A serine at the start of a helix, with loops on one side and a stretch of leucines and isoleucines on the other, marked the site on this target, a bacterial anti-sigma factor antagonist. The binder was a nanobody. All structures and outcomes here came from a structural model, and although plausible, they were not checked by experiment.

Target sequence: MLPPLKDPQKTGDIIMDITVNQEGKTITIKVNGDIDENGAEMLKAQFGRLNLTTIKDVIIDFSNVHYIGSSGIGKLLLFYKNIAVNGGSITIVNTQDTVYSLFQELKLNSILTIQRV

Starting nanobody: QVQLQESGGGLVQAGGSLRLSCAASGNISSFFLIGWYRQAPGKERELVASITSDGIEIYADSVKGRFTISRDNAKNTVYLQMNSLKPEDTAVYYCAAIPQSGFLRSYPRDGIRIYWGQGTQVTVSS

Backbone model:
Amino acid sequence: MLPPLKDPQKTGDIIMDITVNQEGKTITIKVNGDIDENGAEMLKAQFGRLNLTTIKDVIIDFSNVHYIGSSGIGKLLLFYKNIAVNGGSITIVNTQDTVYSLFQELKLNSILTIQRV
Amino acid sequence: QVQLQESGGGLVQAGGSLRLSCAASGNISSFFLIGWYRQAPGKERELVASITSDGIEIYADSVKGRFTISRDNAKNTVYLQMNSLKPEDTAVYYCAAIPQSGFLRSYPRDGIRIYWGQGTQVTVSS
Repeated sequence: MLPPLKDPQKTGDIIMDITVNQEGKTITIKVNGDIDENGAEMLKAQFGRLNLTTIKDVIIDFSNVHYIGSSGIGKLLLFYKNIAVNGGSITIVNTQDTVYSLFQELKLNSILTIQRV
Repeated sequence: QVQLQESGGGLVQAGGSLRLSCAASGNISSFFLIGWYRQAPGKERELVASITSDGIEIYADSVKGRFTISRDNAKNTVYLQMNSLKPEDTAVYYCAAIPQSGFLRSYPRDGIRIYWGQGTQVTVSS
């Protein structure tokens, strides 16, 4: 069995991808795949490309996220702080029960606006 | 297996300050989150402030600008500096620590381990 063909998104062992749509001052970020250590770095890089002074609302779609680790949660918390300082908001939507319950147990649902499917 | 001991609570007049300490029996740099929660009578326990293993500080909106979390890894101690205290800050304050390893791929099956201190009372009088 041959190894998989090289995939541009897999050059760094990354199987997650991120889709970004902007409509005015609203940005929707859809995360497709699990947010492990590599996925957290991809999120950080994507967040770093945003001009937070011109964005009012960020919507992060977790419909295809079945796992998030501590690094991913840390990047979300950092981004939350940065957008809030600039007067913006962040909402995590379509969160599956497992990830939603994780945020509830951590009591992070009082800091992050998180909505389940 | 981790023990957390809070200290520094007490009675203070509105506008005053207190500093809470949480001494941990383990290496606090190994936790994903360590910080402070509070519970007022008849209310659910809520997050006040916490700090991640990489030093990201988060605060509830109700305490931003007034409370500062910090840690001293050499002493395995986390602090909460509480300034400009209000009667609404009256609660039992709990130190809590969440290990990084406790919620990885095993989360749905094994849950999350949260270590709690015994709590310290903070009372802010008018």

Numbering runs sequentially along each chain, without an antibody numbering scheme. At the start, the nanobody's CDR1 met that serine, the target's S70, and CDR2 lay along target L77, L78 and K81. CDR3 reached from target D34 and Y67 to L102 and L106, and the framework touched Y80, K107 and I111. Each step added mutations to the best design so far and was compared with it.

## Step 1: F32→Y/I56→M

With F32→Y/I56→M, the nanobody was predicted to bind worse. In CDR1, F32 had rested against target S70 and I73, whereas the more polar tyrosine only grazed S70. In CDR2, methionine extended the contact from target L78 to L77 and K81. The pose shifted, and the binder's Y107 lost its hydrogen bonds to the target backbone. Either mutation could have been responsible, and neither was kept.

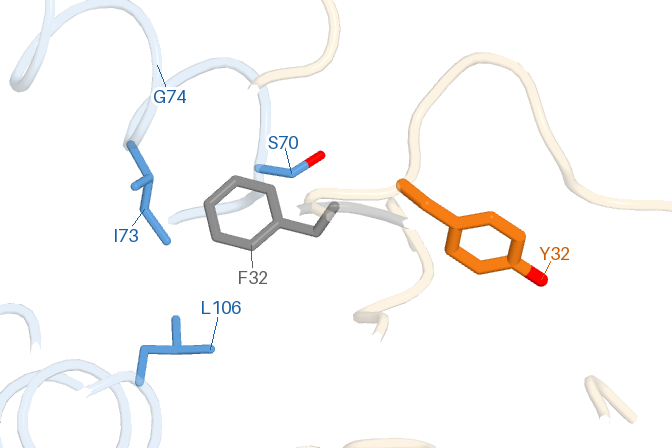
F32→Y near target S70, I73, G74 and L106, with the old side chain in gray, the new one in orange and target residues in blue. In every panel, a dashed line is a polar contact in that particular model; the text goes by what most predictions agree on, which may be fewer bonds.

## Step 2: F32→L

F32→L left predicted binding about the same. Leucine covered target S70 and I73 as phenylalanine had, suggesting that this contact did not need an aromatic ring. A new hydrogen bond from the backbone of binder Q100 to S70 brought no clear advantage, and F32 stayed.

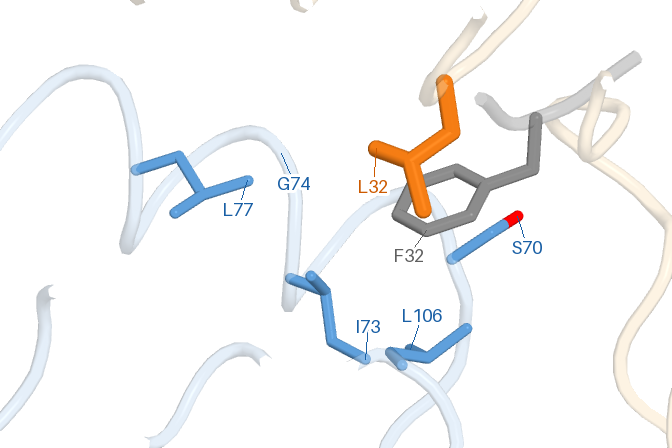
F32→L beside target S70, I73, G74, L77 and L106.

## Step 3: F32→W

In silico, F32→W performed on a par with the starting design. Tryptophan retained target S70 and I73, reached L106 and formed a hydrogen bond to the S70 backbone. Meanwhile, binder Y107 let go of target S101 and E105, which may have offset those gains. The mutation was not kept.

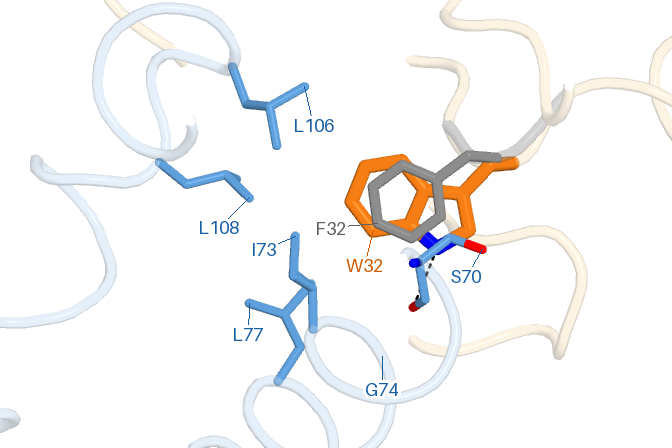
F32→W among target S70, I73, L77, L106 and L108.

## Step 4: F32→V/I56→F

The model made F32→V/I56→F less likely to bind. The short valine touched target S70 but no longer I73, and phenylalanine at 56 traded target L78 for Y80 and K81. The pose moved, breaking the bond from the backbone of binder E57 to K81. A new salt bridge between binder E44 and target K107 evidently did not compensate, and the pair was dropped.

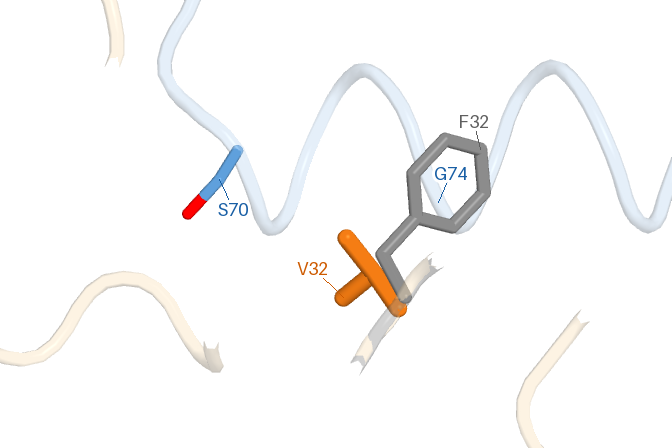
F32→V near target S70 and G74, with the old binder laid onto the new pose.

## Step 5: G102→S

G102→S was predicted to boost binding. Neither residue at this CDR3 position held a steady contact with the target, so contacts did not explain the gain. Serine allows fewer backbone conformations than glycine and may have steadied the loop. This became the best design so far.

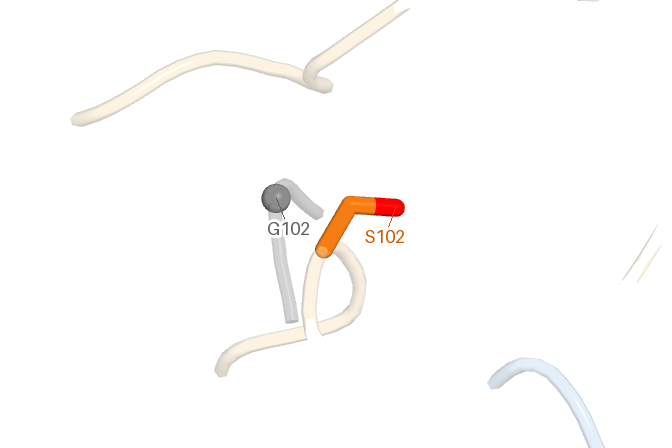
G102→S, with no target residue close enough to draw.

## Step 6: R105→N/Y107→F

R105→N/Y107→F underperformed in silico. In CDR3, R105 had formed salt bridges with target D34 and D36 and leaned against Y67. The neutral asparagine offered only a backbone hydrogen bond to Y67. Y107 had touched target L102 and bonded to its backbone, while phenylalanine, which lacks the hydroxyl, merely brushed D34 and Y67. Either loss could have mattered, and both mutations were discarded.

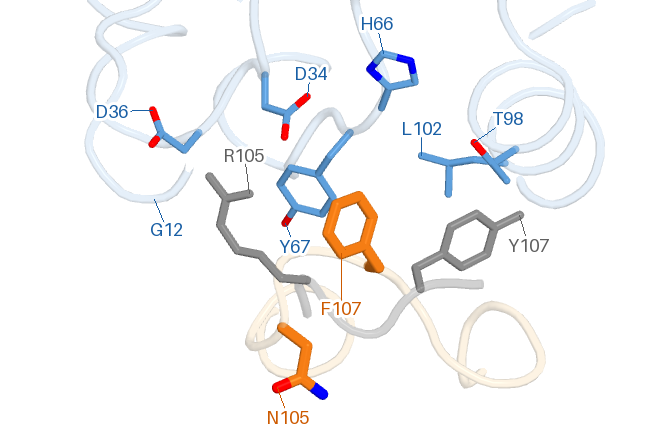
R105→N/Y107→F with target D34, D36, H66, Y67, T98 and L102.

## Step 7: R105→L/Y107→D

Predicted binding diminished with R105→L/Y107→D. Leucine preserved the contact with target Y67 but could not pair with the aspartates. Aspartate at 107 found no lasting partner, perhaps because a short, negative side chain suited neither the nonpolar L102 nor the nearby E105 of the target. The pair was not carried forward.

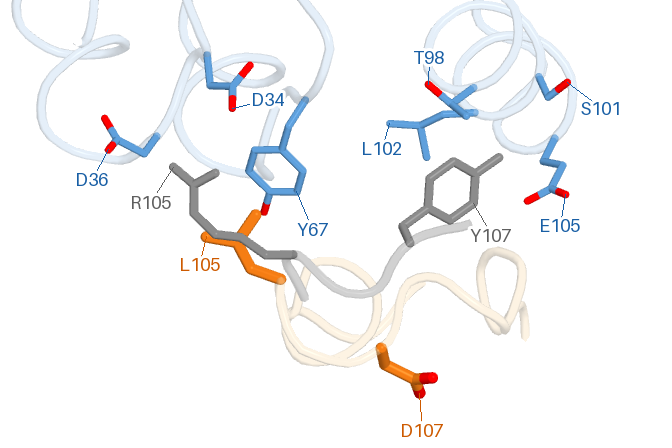
R105→L/Y107→D with target D34, D36, Y67, L102 and E105.

## Step 8: F103→L/Y107→D

F103→L/Y107→D was predicted to bind far worse. F103 in CDR3 had spread across target G69, S70, I73, L102 and L106. Leucine kept S70, L102 and the backbone bond to Y67, and D107 was again out of contact. Thinning the cover over this largely nonpolar patch from both positions may have caused the large drop, though neither mutation was tested alone. Both were rejected.

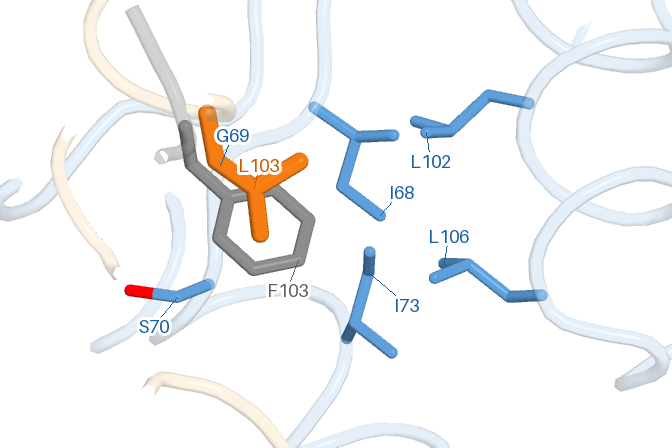
F103→L facing target I68, G69, S70, I73, L102 and L106.

## Step 9: F32→S/R105→H

By the model, F32→S/R105→H was about as likely to bind as the best design so far. Serine gave up target I73 but formed hydrogen bonds to S70 and S71, and the pose shifted. Histidine lost the arginine's salt bridges and had no steady contact, so those bridges appeared dispensable, at least in this pose. Neither mutation was kept.

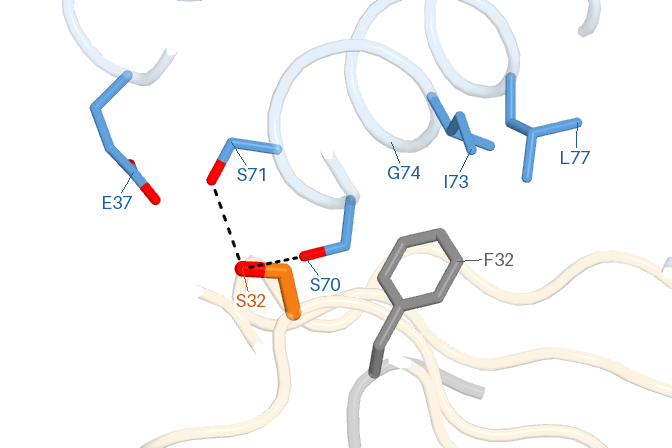
F32→S near target E37, S70, S71, I73 and G74.

## Step 10: L104→S

L104→S made no real difference to predicted binding. Leucine and serine alike only skimmed target Y67, so a large nonpolar side chain seemed to add little at this CDR3 position. The best design so far was unchanged.

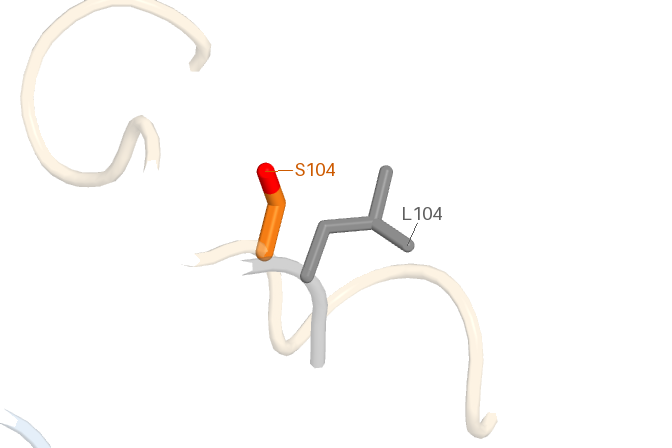
L104→S, with no target residue near enough to show.

## Step 11: L33→M/L104→S

L33→M/L104→S outperformed the best design so far in silico. In CDR1, L33 had hardly reached target L108, and the longer, flexible methionine settled against it. Binder I56 also picked up target L77, while position 104 remained marginal. Because L104→S alone had been neutral, methionine was the likelier source of the gain. Both mutations were carried forward.

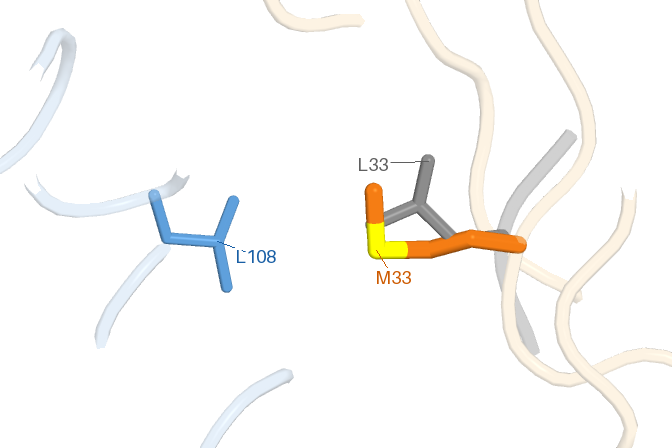
L33→M beside target L108.

## Step 12: I58→M/R105→N

I58→M/R105→N was predicted to diminish binding sharply. Methionine in CDR2 kept target L77 and added I111. Asparagine lost both the D34 salt bridge and the Y67 contact, and binder Y107 lost its bonds to the backbone of target S101 and L102. The visible losses lay in CDR3, but histidine had been tolerated at 105 in step 9, so the missing charge was not a sure explanation. The pair was dropped.

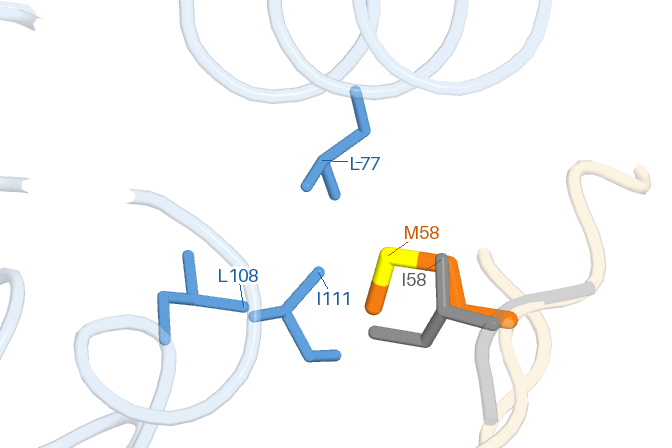
I58→M with target L77, L108 and I111.

## Step 13: I56→V/P108→Y

The nanobody carrying I56→V/P108→Y was predicted to bind better. Valine, though smaller, held target L77 and L78 and added K81. In CDR3, tyrosine touched target T98 as proline had. Its neighbour Y107 exchanged backbone partners on the target, from S101 and L102 to I68, and gained Y67. Removing the proline may have let the loop resettle, but the two mutations' effects could not be separated. Both were kept.

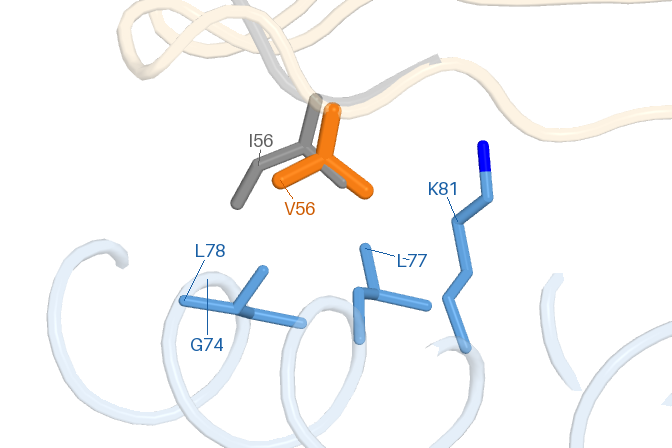
I56→V against target G74, L77, L78 and K81.

## Step 14: V56→Y/F103→H

V56→Y/F103→H was less likely to bind, by the model. The bulky tyrosine met target G74 and L78 but lost L77 and K81. Histidine left the patch that F103 had covered and only just reached target Y67. As the pose shifted, binder M33, L47 and E57 parted from target L108, I111 and K81, respectively. This wider disturbance may have been the cost, and neither mutation was retained.

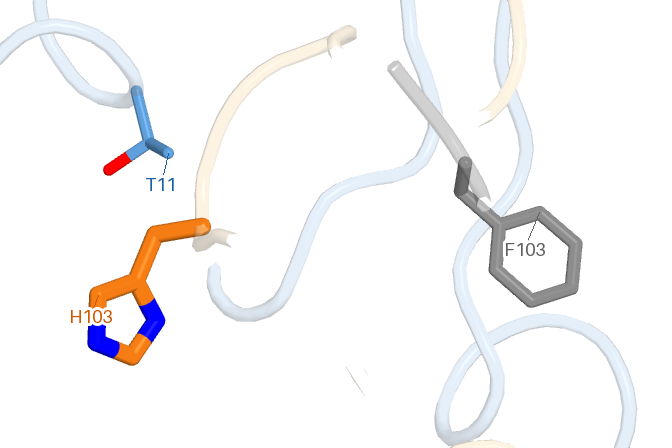
F103→H near target T11, with the old binder laid onto the new pose.

## Step 15: F103→S

The model predicted that F103→S would boost binding. Serine gave up the ring's broad contact and its backbone bond to target Y67, keeping just a light touch on G69. However, binder S101 now bonded to target S70 through both side chain and backbone. The small residue probably let CDR3 rearrange around S70, which also suggested that losing the ring did not by itself explain steps 8 and 14. This became the best design so far.

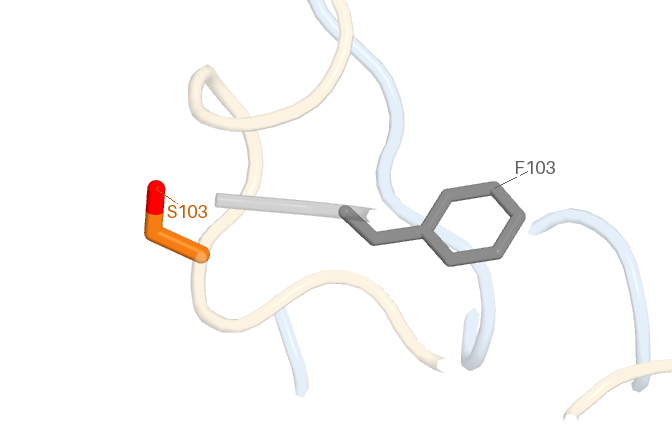
F103→S, with the old binder laid onto the new pose and no target residue close enough to draw.

## Step 16: F32→I

F32→I underperformed by a wide margin in silico. Isoleucine kept target S70 and G74 but lost I73, and the pose shifted. Binder M33 left target L108, and the hydrogen bonds from binder K64 to target Y80 and from binder Q100 to target S70 disappeared. Since leucine had been tolerated in an earlier design, shape probably mattered more than hydrophobicity: isoleucine, like the valine of step 4, branches next to the backbone. F32 was retained.

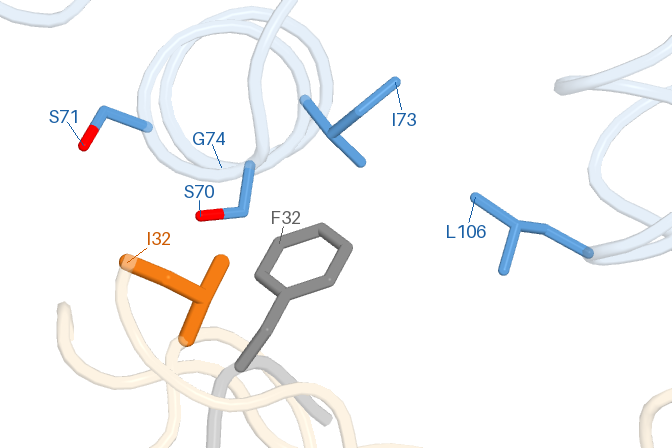
F32→I beside target S70, S71, I73, G74 and L106.

## The resulting design

The best design overall came from step 15 and carried L33→M/I56→V/G102→S/F103→S/L104→S/P108→Y. It was predicted to bind far better than the starting nanobody, and the model was confident in its interface.

Final nanobody: QVQLQESGGGLVQAGGSLRLSCAASGNISSFFMIGWYRQAPGKERELVASITSDGVEIYADSVKGRFTISRDNAKNTVYLQMNSLKPEDTAVYYCAAIPQSSSSRSYYRDGIRIYWGQGTQVTVSS

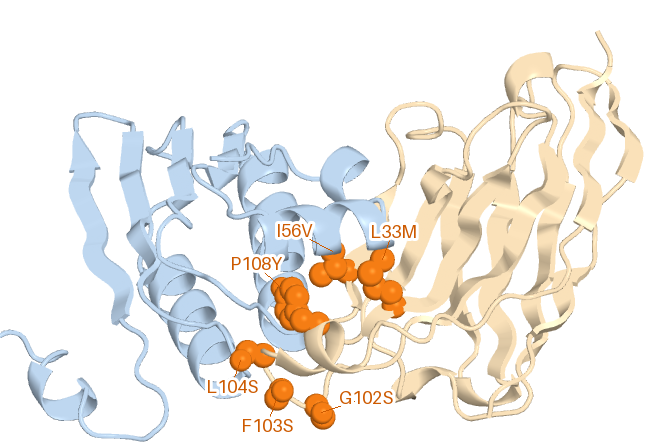
The final complex, with the target in pale blue, the binder in pale orange and side chains that differ from the start as orange spheres.

The predictions favored polar partners for target S70, supplied by binder Q100 and S101, followed by small serines at 102 and 103. They favored nonpolar cover nearby: binder F32 over target I73 and G74, M33 against L108, and I98, Y107, Y108 and I112 over the L102 and L106 patch. Along target L77, L78, K81 and I111, the compact aliphatic V56 and I58 fitted, supported by framework L47. Polar contacts lined the rim, pairing binder R105 with target D34, D54 with K75, K64 with Y80 and the E57 backbone with K81.

The clearest thing to avoid was isoleucine at binder position 32, where leucine and tryptophan had been neutral. Larger residues at 56, asparagine or leucine at 105, and replacements for Y107 appeared only in designs predicted to bind worse, though always alongside another mutation. More contact was not reliably better in the model, which favored a CDR3 bonded closely to target S70 over one with a large ring at 103.